Editing a minibinder against a Hymenobacter DUF6985 protein

The target is a DUF6985 domain-containing protein from Hymenobacter, possibly just one domain of it: MLNWKETLRFSEFEGLTATVLLDFLRRKEPVSISFGEYGDMTELTSEAEAATEILLQRLPDLEQIVASTAFEHYQNVSREFKRIYGEKVEIPFAADAAALLPFYQLQRIYLPEDSEEGRFGLGFECEWEIEHGFGIQFRNWKIVEVGGDAEAFSFYD

The starting binder is a 64-residue helical miniprotein: MLDEILRAIREVPRDIARNADQQILREARRRGDRGGAREEIEEANSFLDDFFRRIFRAVIDLFS

The predicted pose of the binder on its target:
């Protein structure tokens, strides 16, 4: 039986990380969890462990808000992309949030060094924004940042 | 081949920006000034966007 804590690893360049098999947004894939900001956390604290466990337990409750947020982001990016590049670069077509699900995938969860329940970032690969990725940051279980990779891992306070 | 080149031009700035942003945040944390990092990250990302959009456009024009 694979427990995410049994996959904990530290390296100078990746920091403290784990891998968990998650069923999220109709995908069942390995997802990386990055602890601490930018490689400074070397050991899992009790606070980080607790924050991670409640996050993984409650992640299914976030599927609807994540899917609708992704679709809104997709619409905004698609409009801007056509304005800048014209029709020479194709992006996927999706009429609604459900149709968009095959075109993005949760890759990484970010937890800040100062562990706090409901404060984390979600980093996605997506087919409509290769240049920046798609990232969502939560605080107190509410979305506070939406954008690219930086929005997932940049905890400014 | 062209599609692969264009995709690489779009992917490379993402990797560069992510690494730069993380370095900016690491340094800001060492200074005790995480709040100041937002402006630095936004400036770095904007520079990379402008730079790689020009490259992307040049490649498109070359092969059109």
């Amino acid at each position: 039986m694979l427990n995410w804590k049994e996959t904990l690893r530290f390296s100078e360049f990746e920091g403290l990380t784990a891998t968990v098999l998650l069923d999220f947004l109709r995908r069942k894939e390995p997802v990386s969890i990055s602890f601490g900001e930018y490689g400074d956390m070397t050991e899992l604290t009790s606070e980080a462990e607790a924050a991670t466990e409640i996050l993984l337990q409650r992640l299914p409750d976030l599927e609807q808000i994540v899917a609708s947020t992704a679709f809104e982001h997709y619409q905004n990016v698609s409009r801007e992309f056509k304005r800048i590049y014209g029709e020479k670069v194709e992006i996927p077509f999706a009429a609604d949030a459900a149709a968009l699900l095959p075109f993005y995938q949760l890759q990484r969860i970010y937890l800040p060094e100062d562990s706090e329940e409901g404060r984390f970032g979600l980093g996605f690969e997506c087919e409509w924004e290769i240049e920046h990725g798609f990232g969502i940051q939560f605080r107190n279980w509410k979305i506070v940042e939406v954008g690219g990779d930086a929005e997932a891992f940049s905890f400014y306070d | 081949m062209l599609d692969e080149i264009l995709r690489a031009i779009r992917e490379v700035p993402r990797d560069i920006a992510r690494n730069a942003d993380q370095q900016i945040l690491r340094e800001a944390r060492r200074r005790g000034d995480r709040g100041g990092a937002r402006e630095e990250i936004e400036e770095a990302n904007s520079f990379l966007d402008d730079f790689f959009r020009r490259i992307f456009r040049a490649v498109i024009d070359l092969f059109s």

The target's site mixes acidic residues, including Glu125, Glu131, Glu145 and Asp149, with greasy and aromatic ones such as Ile130, Phe153 and Tyr156. The binder meets it with two helices. All structures and binding outcomes here are computed, and none comes from an experiment. Each variant is compared with the parent sequence, the best design up to that point, and every edit is to the binder.

1. What do R14K and R29Y do together? In helix 1, Arg14 forms salt bridges with the target's Glu125 and Asp149 and a hydrogen bond to its Phe124 backbone. Arg29 pairs with the target's Asp40 and Glu113. Result: predicted binding is much weaker. The variant cannot be placed reliably on the target. Lysine offers fewer hydrogen bonds than arginine and tyrosine has no charge, so either edit could be responsible.

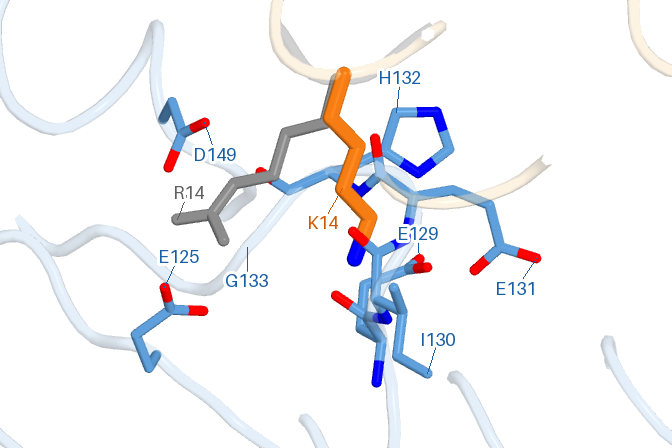
R14K laid onto the parent's pose near the target's Glu125 and Asp149, with the old side chain gray, the new one orange and target residues blue, as in all close-ups. Throughout, dashed lines are the polar contacts of just the one model drawn; a bond that most other predictions lack is treated as absent in the text.

2. How does R18K fare with D49S? Arg18, in helix 1, pairs with the target's Asp149 and lies against Phe153, while Asp49, in helix 2, hydrogen-bonds to the target's His132. Result: the predicted effect is strongly negative. Lys18 hydrogen-bonds to the target's Tyr110 but loses the salt bridge and sits near its positive Arg108. Ser49 only grazes His132. Both changes may contribute.

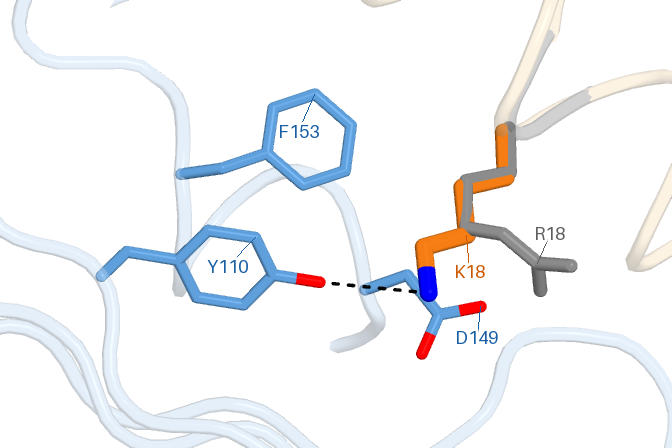
R18K beside the target's Tyr110, Asp149 and Phe153.

3. What about A20V? Ala20, in helix 1, has no lasting contact with the target. Result: the variant is predicted to bind more weakly. Val20 makes none either, though binder Arg14 loses its bridge to the target's Glu125 and binder Arg18 nears the target's Arg108. Valine suits helices less well than alanine, so the effect may be indirect.

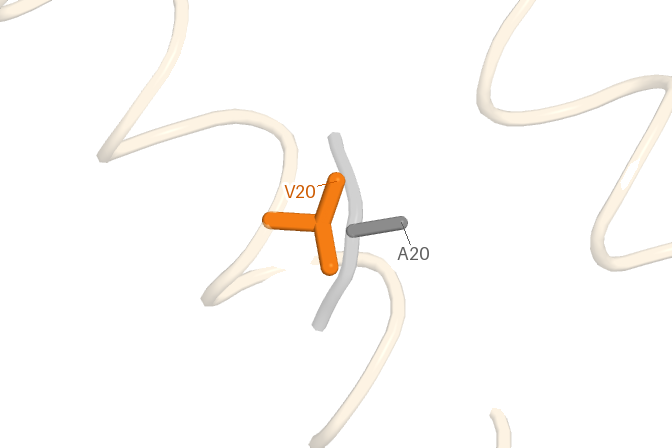
A20V, with no target residue close enough to draw.

4. What happens when R14K is paired with D21N? Arg14 bridges the target's Glu125 and Asp149, and Asp21, further along helix 1, rests against the target's Phe153. Result: the pair is predicted to be very damaging. No dependable pose emerges. Both lysine variants at position 14 carry a second edit, so neither isolates it.

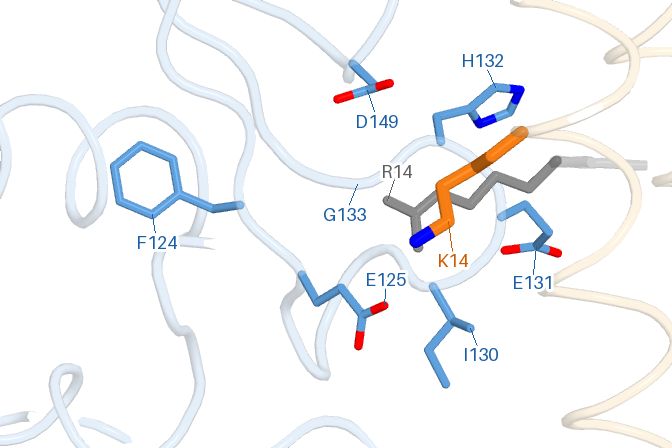
R14K among the target's Phe124, Glu125, Glu131 and Asp149.

5. What does reversing a charge with R14E do? Besides its salt bridges, Arg14 lies along the target's Glu131, His132 and Gly133. Result: predicted binding is far weaker. The complex has no convincing arrangement, plausibly because glutamate brings negative charge into an already acidic pocket.

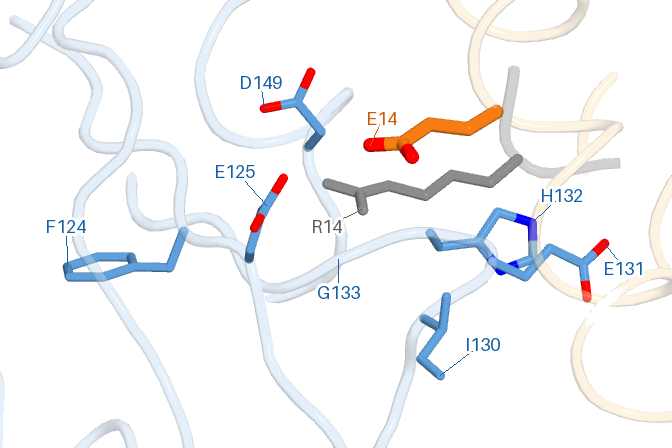
R14E near the target's Glu125, Glu131 and Asp149.

6. How do R34Q and R53Q affect helix 2? Arg34 pairs with the target's Glu37 and Asp157, and Arg53 touches the target's Ile84. Result: this variant is predicted to bind much more weakly. Its position on the target is uncertain. Removing positive charge opposite an acidic surface may be the cause, though the edits cannot be separated.

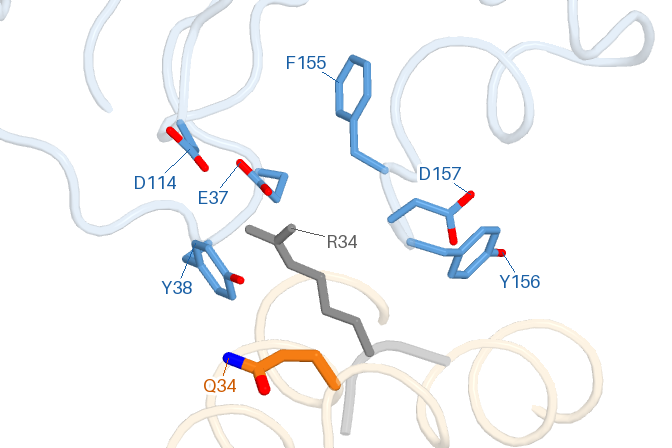
R34Q with the target's Glu37, Tyr156 and Asp157.

7. What about a small, neutral residue, with R14S? Arg14 reaches the target's Phe124 backbone as well as Glu125 and Asp149. Result: the predicted effect is again strongly negative. No reliable binding mode appears. Serine adds no opposing charge, which suggests that losing arginine's own interactions is costly enough.

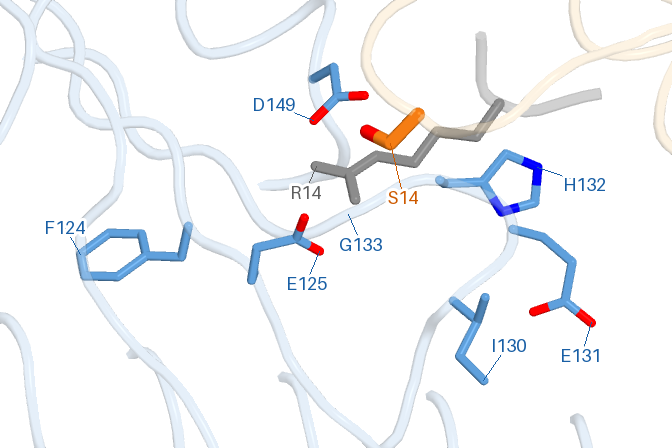
R14S laid onto the parent's pose, near the target's Phe124, Glu125 and Asp149.

8. What comes of combining L25N and R34I? Leu25, in helix 1, nestles among the target's Tyr38, Phe153, Ser154 and Tyr156, while Arg34 bridges to Glu37 and Asp157. Result: predicted binding is much weaker. The binder finds no well-defined seat. A polar residue now faces aromatic rings and a greasy one faces acids, and either mismatch could matter.

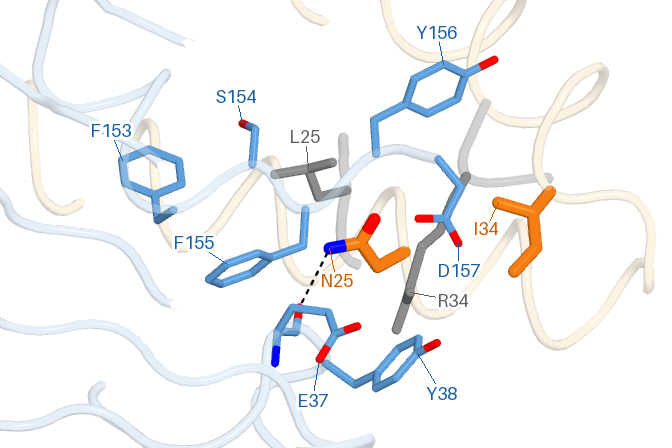
L25N and R34I with the target's Glu37, Tyr38, Phe153, Tyr156 and Asp157.

9. How does R7K compare? Arg7, early in helix 1, leans on the target's Ile130. Result: the edit is predicted to be damaging. Lys7 keeps both that contact and the charge, and binder Arg34 even gains bonds to the target's Asp114 and Phe155 backbone. The contacts do not explain the decline.

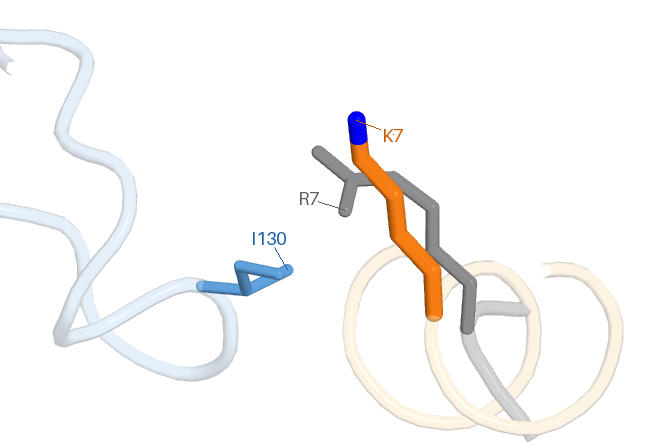
R7K beside the target's Ile130.

10. And an aromatic ring there, with R7Y? The target partner of Arg7 is the hydrophobic Ile130. Result: predicted binding is weaker. Tyr7 also touches Ile130. Since lysine and tyrosine both fall short, neither charge nor that contact alone seems to account for the preference for arginine.

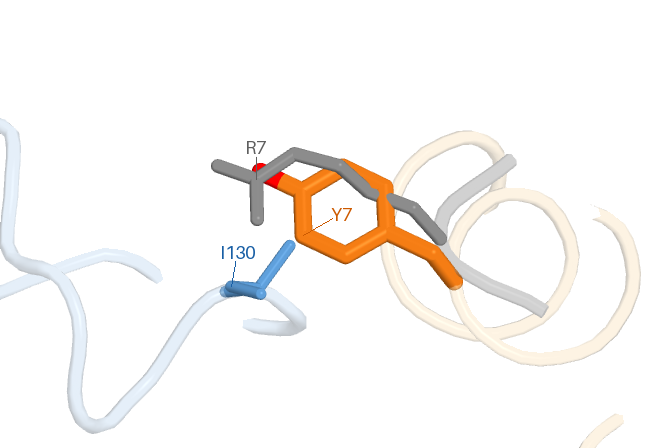
R7Y beside the target's Ile130.

11. What do R34M and R53D do together? These helix 2 arginines contact the target's Glu37 and Asp157, and its Ile84, respectively. Result: the variant is predicted to bind more weakly. Met34 only brushes the target's Phe155 and Tyr156, while Asp53 hydrogen-bonds to its Tyr85. The lost salt bridges may outweigh that gain, but neither edit is tested alone.

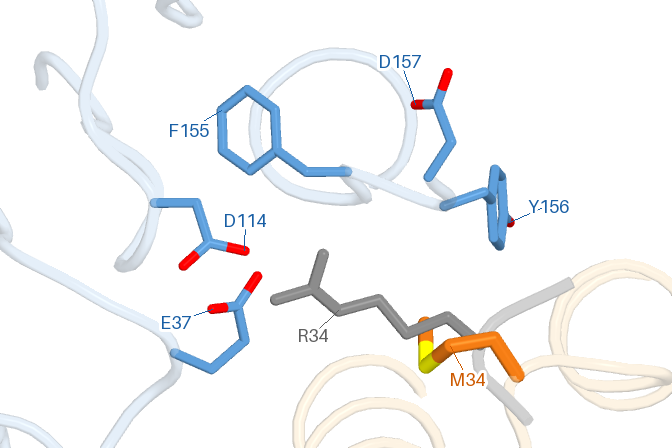
R34M with the target's Glu37, Phe155, Tyr156 and Asp157.

12. What is the effect of R38F? Arg38, in helix 2, pairs with the target's Glu145 and lies against Tyr156. Result: the edit is predicted to be highly damaging. The modelled placement becomes unreliable. Phenylalanine could in principle meet the tyrosine ring, but it cannot replace the salt bridge, a likely reason for the loss.

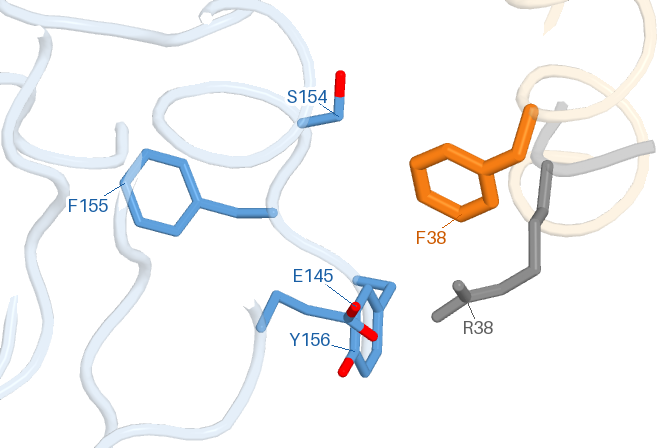
R38F near the target's Glu145 and Tyr156.

13. How about lengthening an acid, with D21E? Asp21 sits against the target's Phe153. Result: predicted binding is far weaker. No trustworthy pose remains to inspect. The charge is unchanged, so the extra length may fit poorly beside the ring.

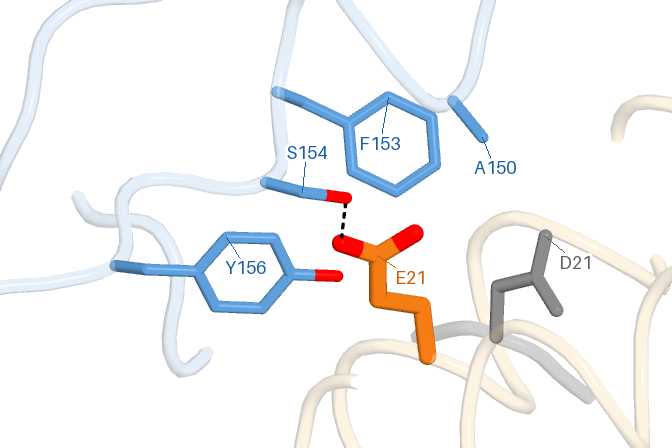
D21E with the target's Ala150, Phe153, Ser154 and Tyr156.

14. What does P13R do? Pro13 lies within helix 1 and makes no consistent contact with the target. Result: predicted binding is stronger, and this variant becomes the parent sequence. Arg13 lies against the target's Glu131 and His132, hydrogen-bonding to the backbone of the former and to the latter. These contacts may help, as may removing proline, which interrupts a helix's backbone hydrogen bonds.

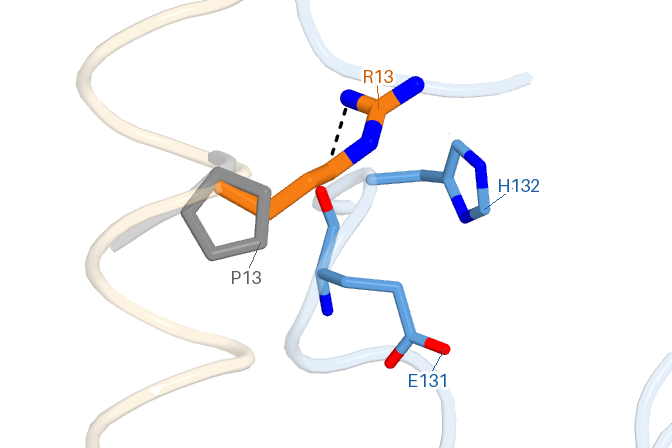
P13R beside the target's Glu131 and His132.

15. What follows from R13Q with R18I? Arg13 hydrogen-bonds to the target's Glu131 and His132, and Arg18 pairs with Asp149 while touching Phe153. Result: the variant is predicted to bind more tightly, and both edits enter the parent sequence. Gln13 touches Glu131 without the hydrogen bonds, and Ile18 lies against Asp149 and Phe153 without the salt bridge. Binder Arg14 trades its bridge to the target's Glu125 for a hydrogen bond to Gln107. Isoleucine may suit the aromatic ring while keeping positive charge away from the target's Arg108, but neither edit can be credited alone.

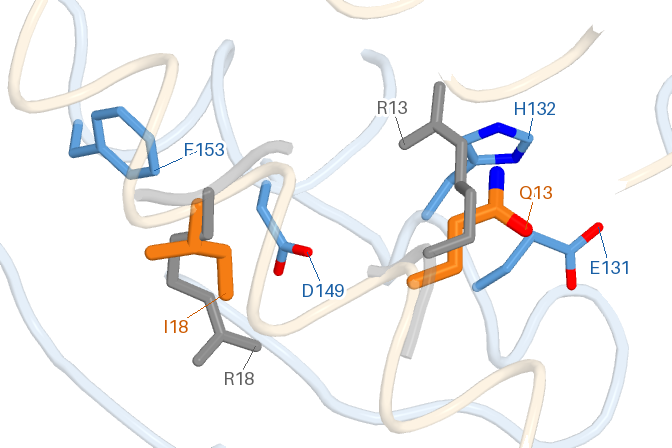
R13Q and R18I with the target's Glu131, His132, Asp149 and Phe153.

16. What about a long, uncharged side chain, with R14M? Arg14 now bonds to the target's Gln107, Phe124 backbone and Asp149. Result: the predicted effect is strongly negative. Met14 touches only Asp149, the binder shifts, and its Arg10 loses a salt bridge to the target's Glu131. Length alone apparently cannot replace arginine's charged, hydrogen-bonding tip.

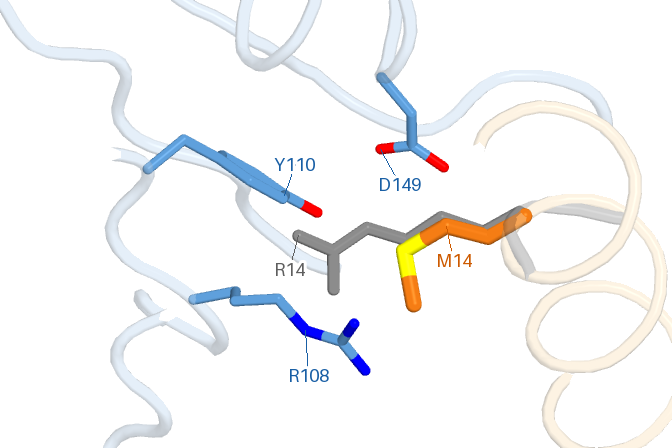
R14M with the old binder laid onto the new pose, near the target's Arg108, Tyr110 and Asp149.

17. What does N45R change? Asn45, in helix 2, just grazes the target's Ala150. Result: predicted binding is about the same, and the parent sequence stays. Arg45 forms a salt bridge with the target's Glu151, but binder Leu25 loses contact with Tyr156 and binder Phe56 with Val89. The gain and losses may cancel.

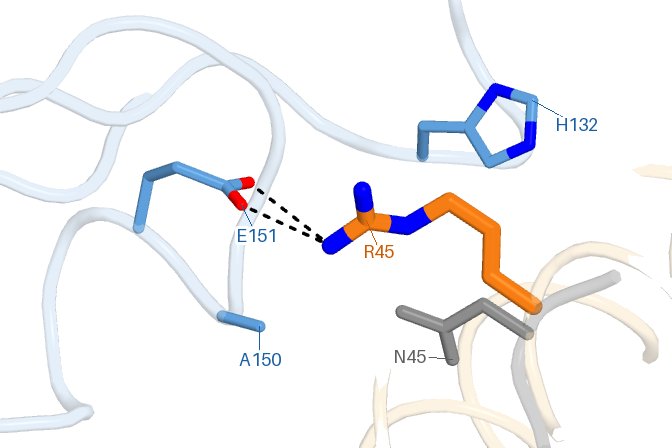
N45R near the target's His132, Ala150 and Glu151.

18. How does R10K fare? Arg10, in helix 1, touches the target's Phe81 and Ile130 and pairs with Glu131. Result: the edit is predicted to be tolerated, with no clear gain, and is not kept. Lys10 still touches Ile130 and Glu131 but loses the salt bridge and the Phe81 contact, suggesting that these two are dispensable.

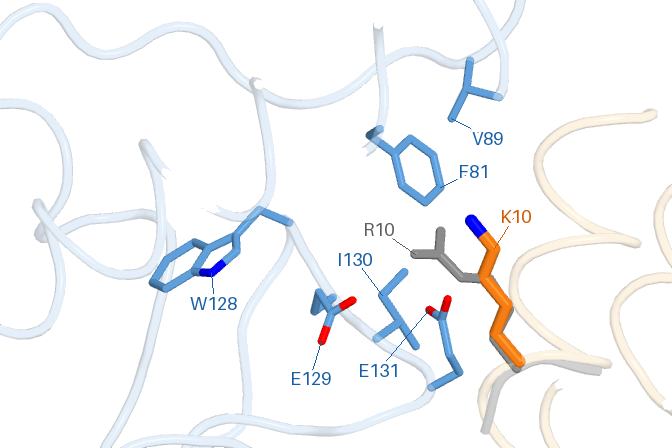
R10K with the target's Phe81, Ile130 and Glu131.

19. What does I60V do? Ile60, late in helix 2, now only skims the target's Lys88 and Val89. Result: the predicted effect is neutral, and the parent sequence is unchanged. Val60 has no persistent target contact, and there was probably little to lose.

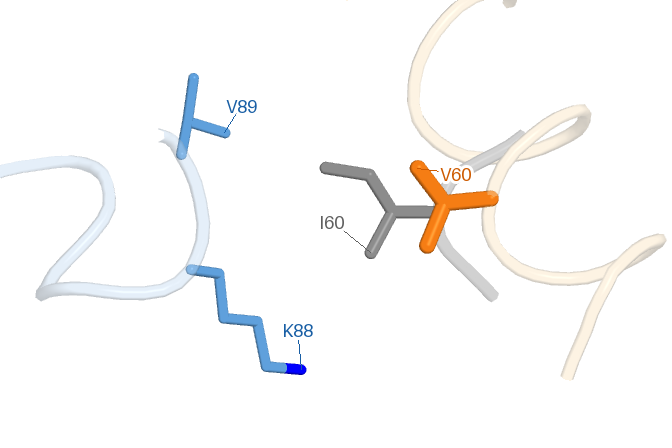
I60V near the target's Lys88 and Val89.

The best design is variant 15, which differs from the start by P13Q and R18I: MLDEILRAIREVQRDIAINADQQILREARRRGDRGGAREEIEEANSFLDDFFRRIFRAVIDLFS

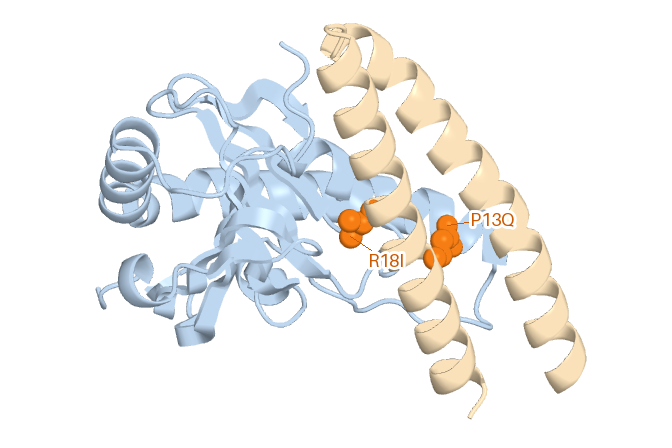
The final complex, with the target pale blue, the binder pale orange and the side chains that differ from the start as orange spheres.

This design is predicted to bind far more tightly than the starting one, and its interface is modelled with confidence.

For this target, the predictions favor arginines at particular acidic spots. The clearest is binder Arg14, which meets the target's Asp149, Gln107 and Phe124 backbone; acidic, small and hydrophobic replacements all fare badly. Binder Arg38 pairs with the target's Glu145, and binder Arg7, which reaches the target's Glu127 in the final model, is preferred over lysine or tyrosine. Binder Arg34, opposite the target's Glu37, also looks worth keeping, though it is only changed alongside other edits.

Around the target's Phe153 and Tyr156, the favored design presents hydrophobic Ile18 and Leu25 and the short Asp21, with glutamine at position 13 beside the target's Glu131. Binder positions 10, 45 and 60 accept the substitutions tried. The predictions argue against proline at 13, valine at 20 and glutamate at 21, and against assuming that an extra salt bridge will improve a design.